Biochemist: How does a binder cover an exposed patch of tryptophan, methionine and leucine while satisfying the backbone groups and charges around it? That is the problem at this site on an mRNA interferase from Flavobacteriales.

The target: MKKAEIWNARLGDTKGSEQKGYRPVLIVSGDLLNTYAPVIWVCPLTTKIKDYHGDLILKPNKKNGLKEKSEVLAMHMRSISRDRLVNKIGKISTSKLEELRGSLNEILNMD

The starting minibinder, 71 residues long: SKEEIKLMTKVMMAAMQGDMAGTEKYLQELAKEMGYKKLSPKVQKKLIKAIFSGKVAANELSEEVKKLVNQ

Predicted starting complex, target first:
């Protein structure tokens, strides 16, 4: 599990009761944390494009493994247990990940 | 609000980086921005647990603060 990877993840806490809790996520934490910490930090993806300020919009390609245009929901960033990451879908470029991280930092400077 | 969004982002970024002092600081600033008094050690511990257990996303943090303060 590495930064900038896209994984299928079980986000709901109640197993078997909600299919909506199963969705693609982008790993946004650094690889030192991803290797040694009990939790991994992610942003979920959605195909319902709202184009919120700071969100990444991803077109499907061979490398990211997405089937539809997707939005990375920056304000839905959360930690998850490693056990909730089911299978790797693909990866985005490091430059795309840094674009998202830069947008989060810009929110901090919006006065 | 705009300032609340900024503070929620600061909390989650500090938590992701393992900066516990920053996480605690920004949680207190968020509560103050929302009009609450200083968070008790008990409420702060519950908030930190919620963040690191994956119970709350960044955009849900204000509602969790309100919930725990009003218990």

Structural biologist: Every structure and outcome here is computed, and none comes from a measurement. The binder's first helix lies against target W41, M75, M77, I107 and L108, among others. The stretch from helix 3 into helix 4 hydrogen-bonds along target residues M75 to S79.

Biochemist: What happens with F52S/E60W?

Structural biologist: F52 in helix 3 rests against target W41, and E60 in helix 4 grazes target R78. By the model, this candidate is less likely to bind. It has no reliable pose to inspect. Lost aromatic packing could be responsible, but so could the added bulk.

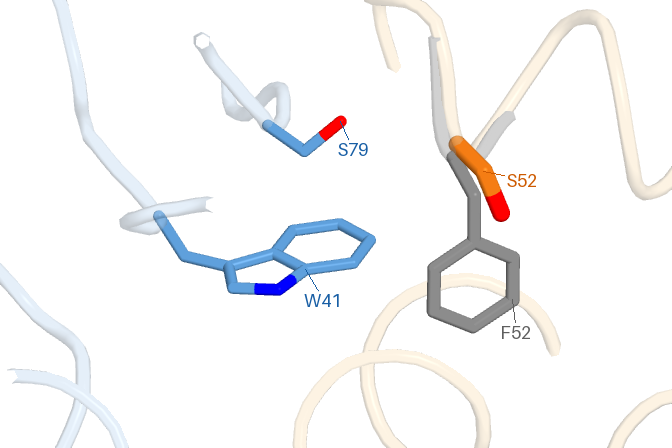
F52S is overlaid on the parent's pose near target W41 and S79, with the old side chain gray, the new one orange and target residues blue. Dashes in these pictures mark polar contacts in a single prediction; some don't hold up in repeat predictions, and the text doesn't count them.

Biochemist: And Q17N, in helix 1?

Structural biologist: Q17 has no lasting contact with the target. The predicted chance of binding stays about level. Asparagine finds no partner either, which probably explains why.

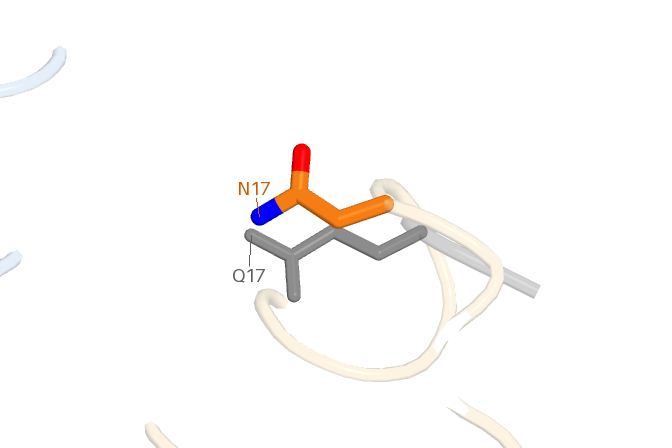
Q17N is shown with no target residue near enough to draw.

Biochemist: What about N59L, in helix 4?

Structural biologist: N59 touches target M75 and H76, pairs its backbone with M75 and hydrogen-bonds to H76. Binding is about as likely, by the model, so the parent sequence remains the starting one. Leucine loses only the bond to H76, suggesting that this bond is dispensable.

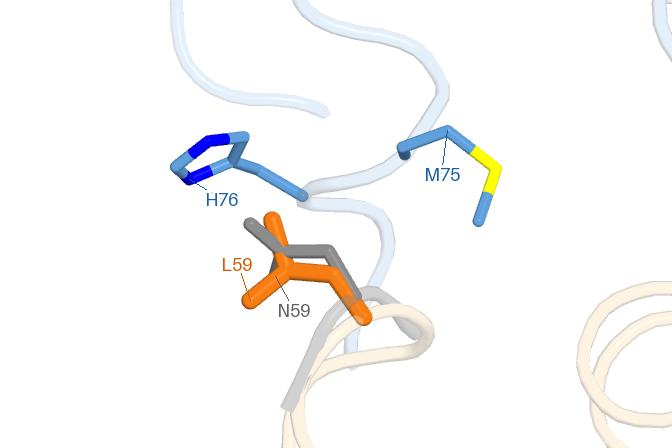
N59L appears beside target M75 and H76.

Biochemist: How does L7Q/T9I fare?

Structural biologist: Both sit in helix 1, where L7 has no steady partner and T9 touches target I107 and L108. The model makes this candidate more likely to bind, and it becomes the parent sequence. I9 also reaches target M75, while Q7 stays uninvolved. Elsewhere, M13 loses its packing with target L104, and N59 with target H76. Isoleucine plausibly suits this greasy patch better than threonine's hydroxyl, though neither change is tested alone.

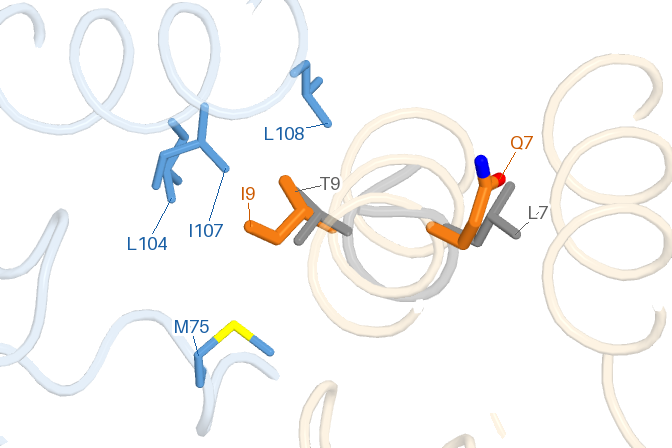
T9I and L7Q are shown with target M75, L104, I107 and L108.

Biochemist: What does A58M do?

Structural biologist: A58, at the start of helix 4, touches target M75 and pairs its backbone with target M77. Binding becomes far more likely in the model, and the change is carried forward. Methionine keeps those contacts and adds packing against M77. I9 now reaches target L104, and M16 target M77. The long, flexible side chain probably fills space that alanine leaves empty.

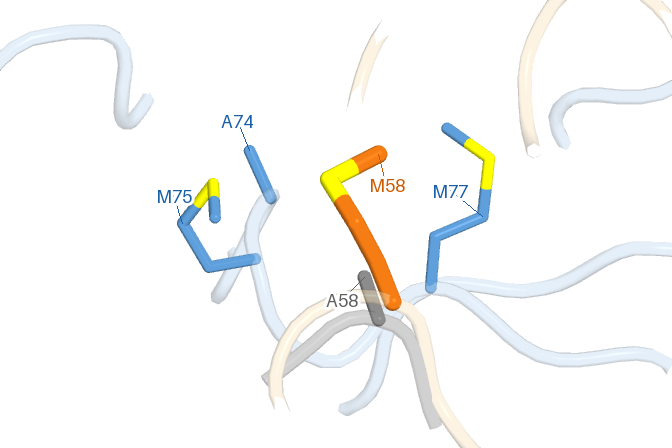
A58M is drawn with target A74, M75 and M77.

Biochemist: And M12W/Q17F, in helix 1?

Structural biologist: M12 lies against target W41 and M77, while Q17 now brushes target L33. This candidate is predicted to be less likely to bind. W12 keeps both partners and adds a hydrogen bond to the M77 backbone, and F17 has no steady contact. The contacts don't readily explain the decline.

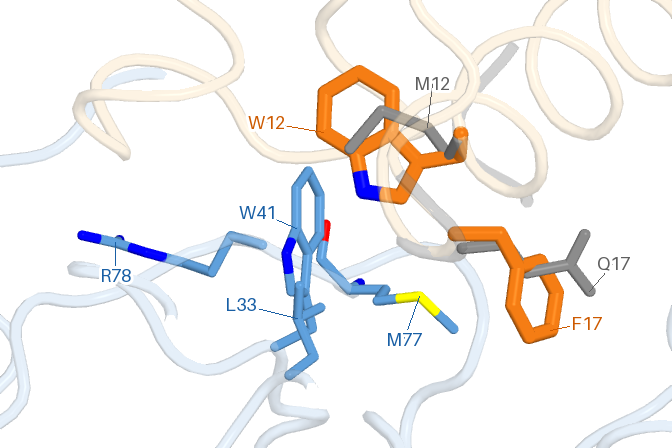
M12W and Q17F appear with target L33, W41, M77 and R78.

Biochemist: What comes of E4I/A50N/K67E?

Structural biologist: These lie in helices 1, 3 and 4, and none of the old residues steadily touches the target. The modelled likelihood of binding rises, so all three changes join the parent sequence. I4 and N50 remain without partners, but E67 forms a salt bridge with target K15, as does the binder's E64. Replacing a positive charge with a negative one near that lysine may help, although no change is isolated.

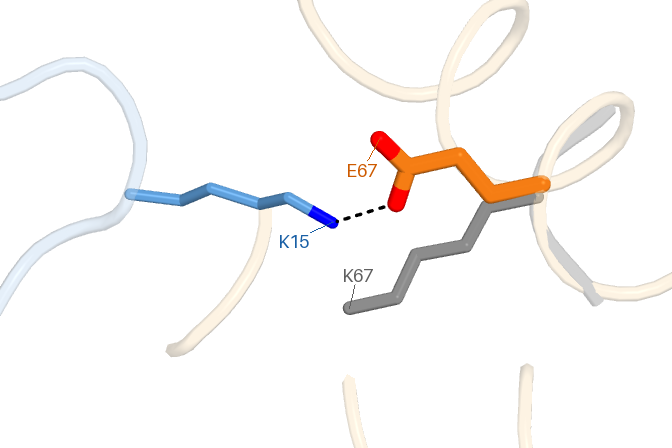
K67E is shown with target K15.

Biochemist: How about A57S/M58A?

Structural biologist: A57, in the loop before helix 4, touches target H76 and R78, and M58 covers target M75 and M77. By the model, this candidate is far less likely to bind. S57 keeps its neighbours and K6 gains contact with target M110, but A58 loses the packing against M77. Given the effect of A58M alone, reversing it is the likely cause.

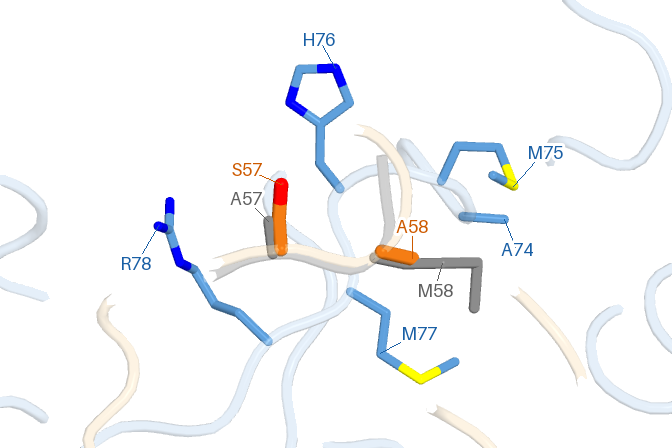
A57S and M58A appear along target A74 to R78.

Biochemist: And E33A, in helix 2?

Structural biologist: E33 makes no stable contact with the target. The prediction hardly moves. Alanine makes none either, so the position seems peripheral.

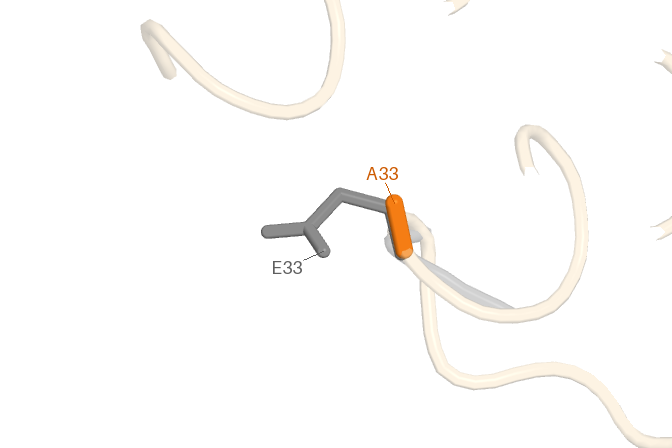
E33A is shown with no target residue within drawing range.

Biochemist: What happens with Q17N/S53E?

Structural biologist: Q17 skims target L33, and S53 in helix 3 skims target S79. The model finds binding about equally likely, so the parent sequence stays. Both contacts remain marginal. G54 gains a backbone hydrogen bond to target R78, while the salt bridges from E60 to target R78 and from E67 to target K15 disappear. Those bridges may be modest contributors, or the new bond may compensate.

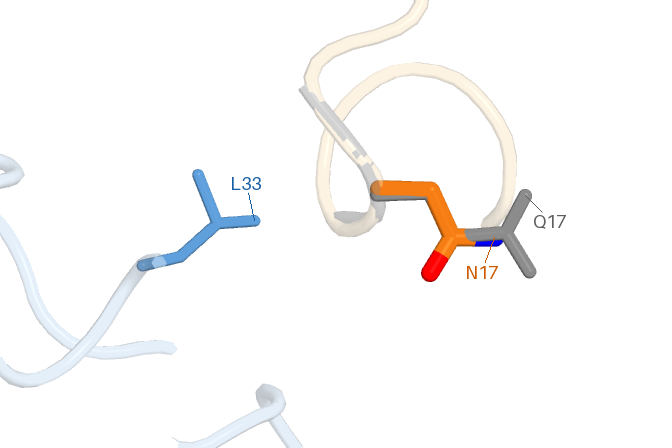
Q17N is drawn near target L33.

Biochemist: What about M12T/G18R/E60Q?

Structural biologist: M12 contacts target W41 and M77, loop residue G18 just reaches target L33, and E60 pairs with target R78. Predicted binding is essentially unchanged, and the changes are not kept. T12 retains both partners, R18 leans on target L33, Q60 hydrogen-bonds to target R78, and F52 gains a backbone bond to target S79. Preserving the same partners may be enough.

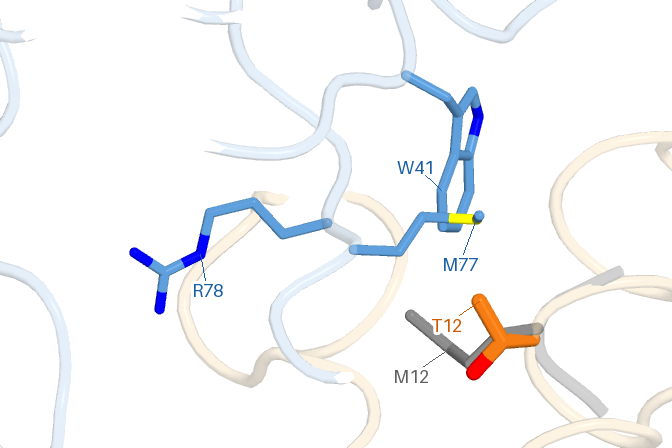
M12T appears with target W41, M77 and R78.

Biochemist: How does K6D fare?

Structural biologist: K6 in helix 1 lies against target L108 and hydrogen-bonds to the backbone of target M110. The model rates binding far less likely. Aspartate still touches L108 but loses the bond. The binder's K2 shifts its hydrogen bonding from the backbone of target D111 to those of target I107 and M110. A carboxylate cannot donate lysine's hydrogen bond, and the target's acidic end probably repels it.

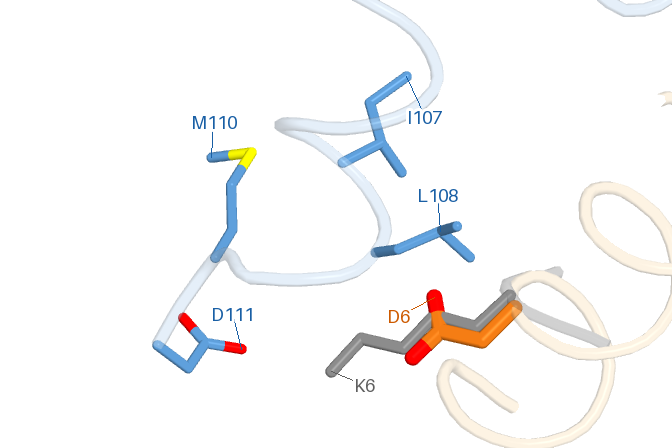
K6D is shown with target I107, L108, M110 and D111.

Biochemist: And K6R/M16A/E60I?

Structural biologist: K6 holds target L108 and M110, M16 in helix 1 nestles among target V28, S29, W41 and M77, and E60 bridges to target R78. The computed likelihood of binding falls sharply. R6 keeps lysine's contacts and adds a bond to the target I107 backbone and a salt bridge with target D111, which K2 lets go. A16 retains only target W41. I60 trades its bridge for contact with target K15, whose backbone now pairs with binder K55. Since the E60 bridge seems expendable in other candidates, I suspect the lost M16 packing, though it isn't isolated.

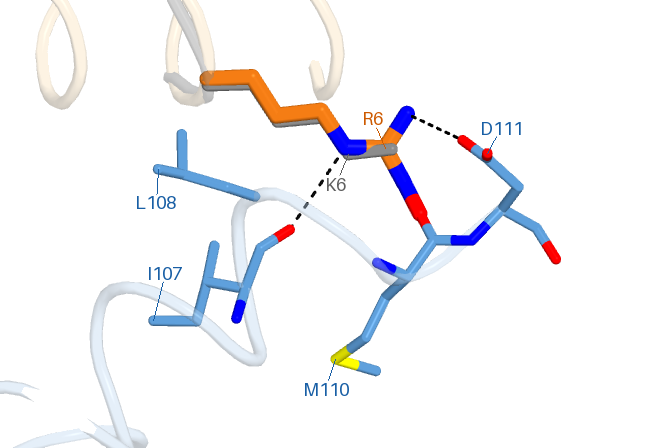
K6R is drawn beside target I107, L108, M110 and D111.

Biochemist: What does K6E/G18N do?

Structural biologist: K6 again starts on target L108 and M110, with G18 grazing target L33. This candidate is less likely to bind, by the model. E6 keeps the packing but loses the bond to M110, N18 remains marginal, and F52 gains a backbone bond to target S79. As with K6D, an acid at position 6 is the probable cost.

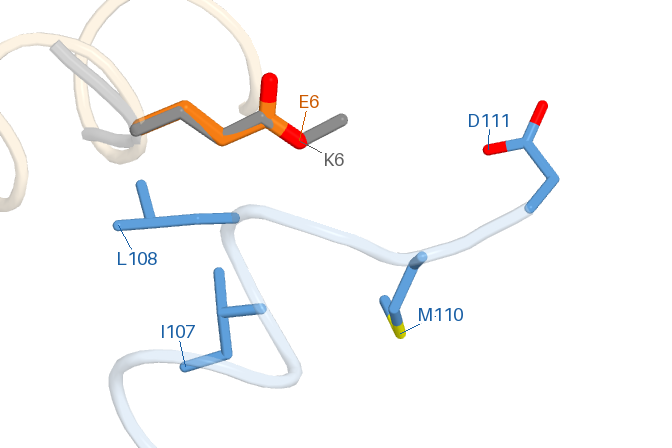
K6E appears near target I107, L108, M110 and D111.

Biochemist: How about M8W/E64W?

Structural biologist: M8 in helix 1 lightly touches target M75, and E64 in helix 4 forms a salt bridge with target K15. Binding is predicted to be far less likely. No dependable pose emerges, so crowding by the tryptophans and loss of the charge pair are only guesses.

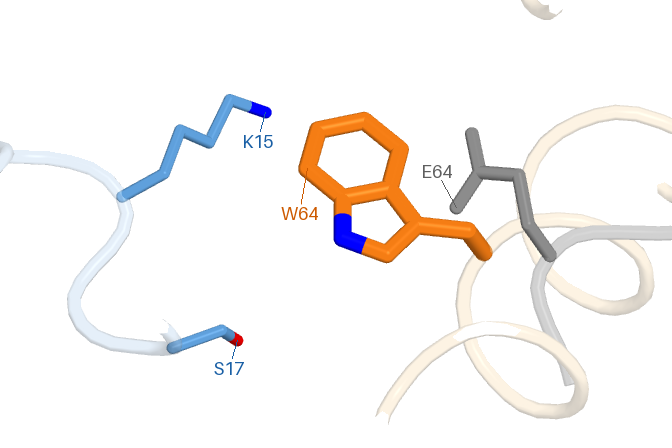
E64W is shown with target K15 and S17.

Biochemist: And A57F/E60P?

Structural biologist: A57 sits against target H76 and R78, and E60 pairs with that arginine. The model makes this candidate much less likely to bind and cannot place it with confidence. Phenylalanine may be too large there, or proline may distort helix 4.

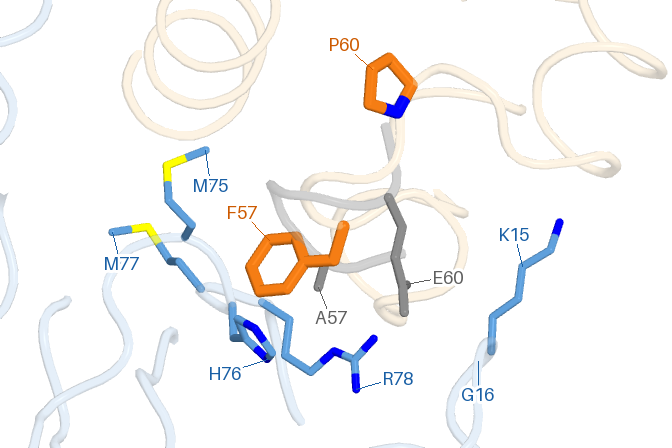
A57F and E60P are overlaid on the parent's pose near target K15, G16 and M75 to R78.

Biochemist: Which design comes out best overall?

Structural biologist: The one carrying E4I/L7Q/T9I/A50N/A58M/K67E. By the model, it is far more likely to bind than the start, and its interface is confidently predicted.

Its sequence: SKEIIKQMIKVMMAAMQGDMAGTEKYLQELAKEMGYKKLSPKVQKKLIKNIFSGKVAMNELSEEVKELVNQ

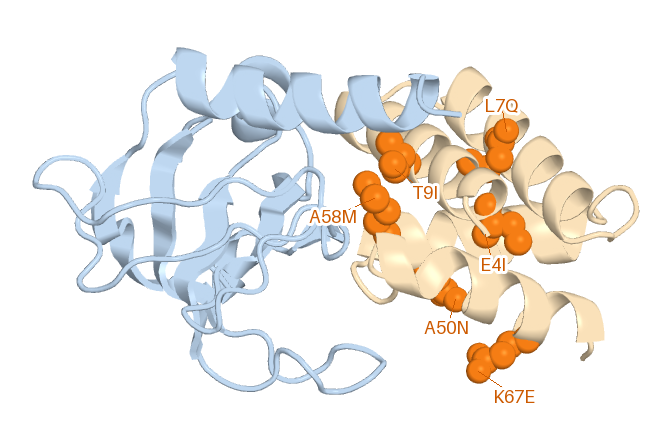
The final complex shows the target in pale blue and the binder in pale orange, with side chains that differ from the start as orange spheres.

Biochemist: So what does this target want from a binder?

Structural biologist: The predictions favor a well-filled hydrophobic centre. The clearest case is methionine at binder position 58, against target M75 and M77. Support is less direct for I9 against target L104, I107 and L108, and for M16 and F52 around target W41. The backbones of binder residues 51, 54, 58 and 59 hydrogen-bond along target M75 to S79.

At the rim, the predictions favor a positive hydrogen-bond donor at position 6, facing the target's acidic end. Acids at 64 and 67 may help near target K15, though the bridges from 60 and 67 appear dispensable. They argue against an acid at 6 or alanine at 58. More tentatively, because these changes come with others, they disfavor shrinking 16 or 52, placing proline at 60, or putting bulky aromatics at 8, 12, 17, 57, 60 or 64.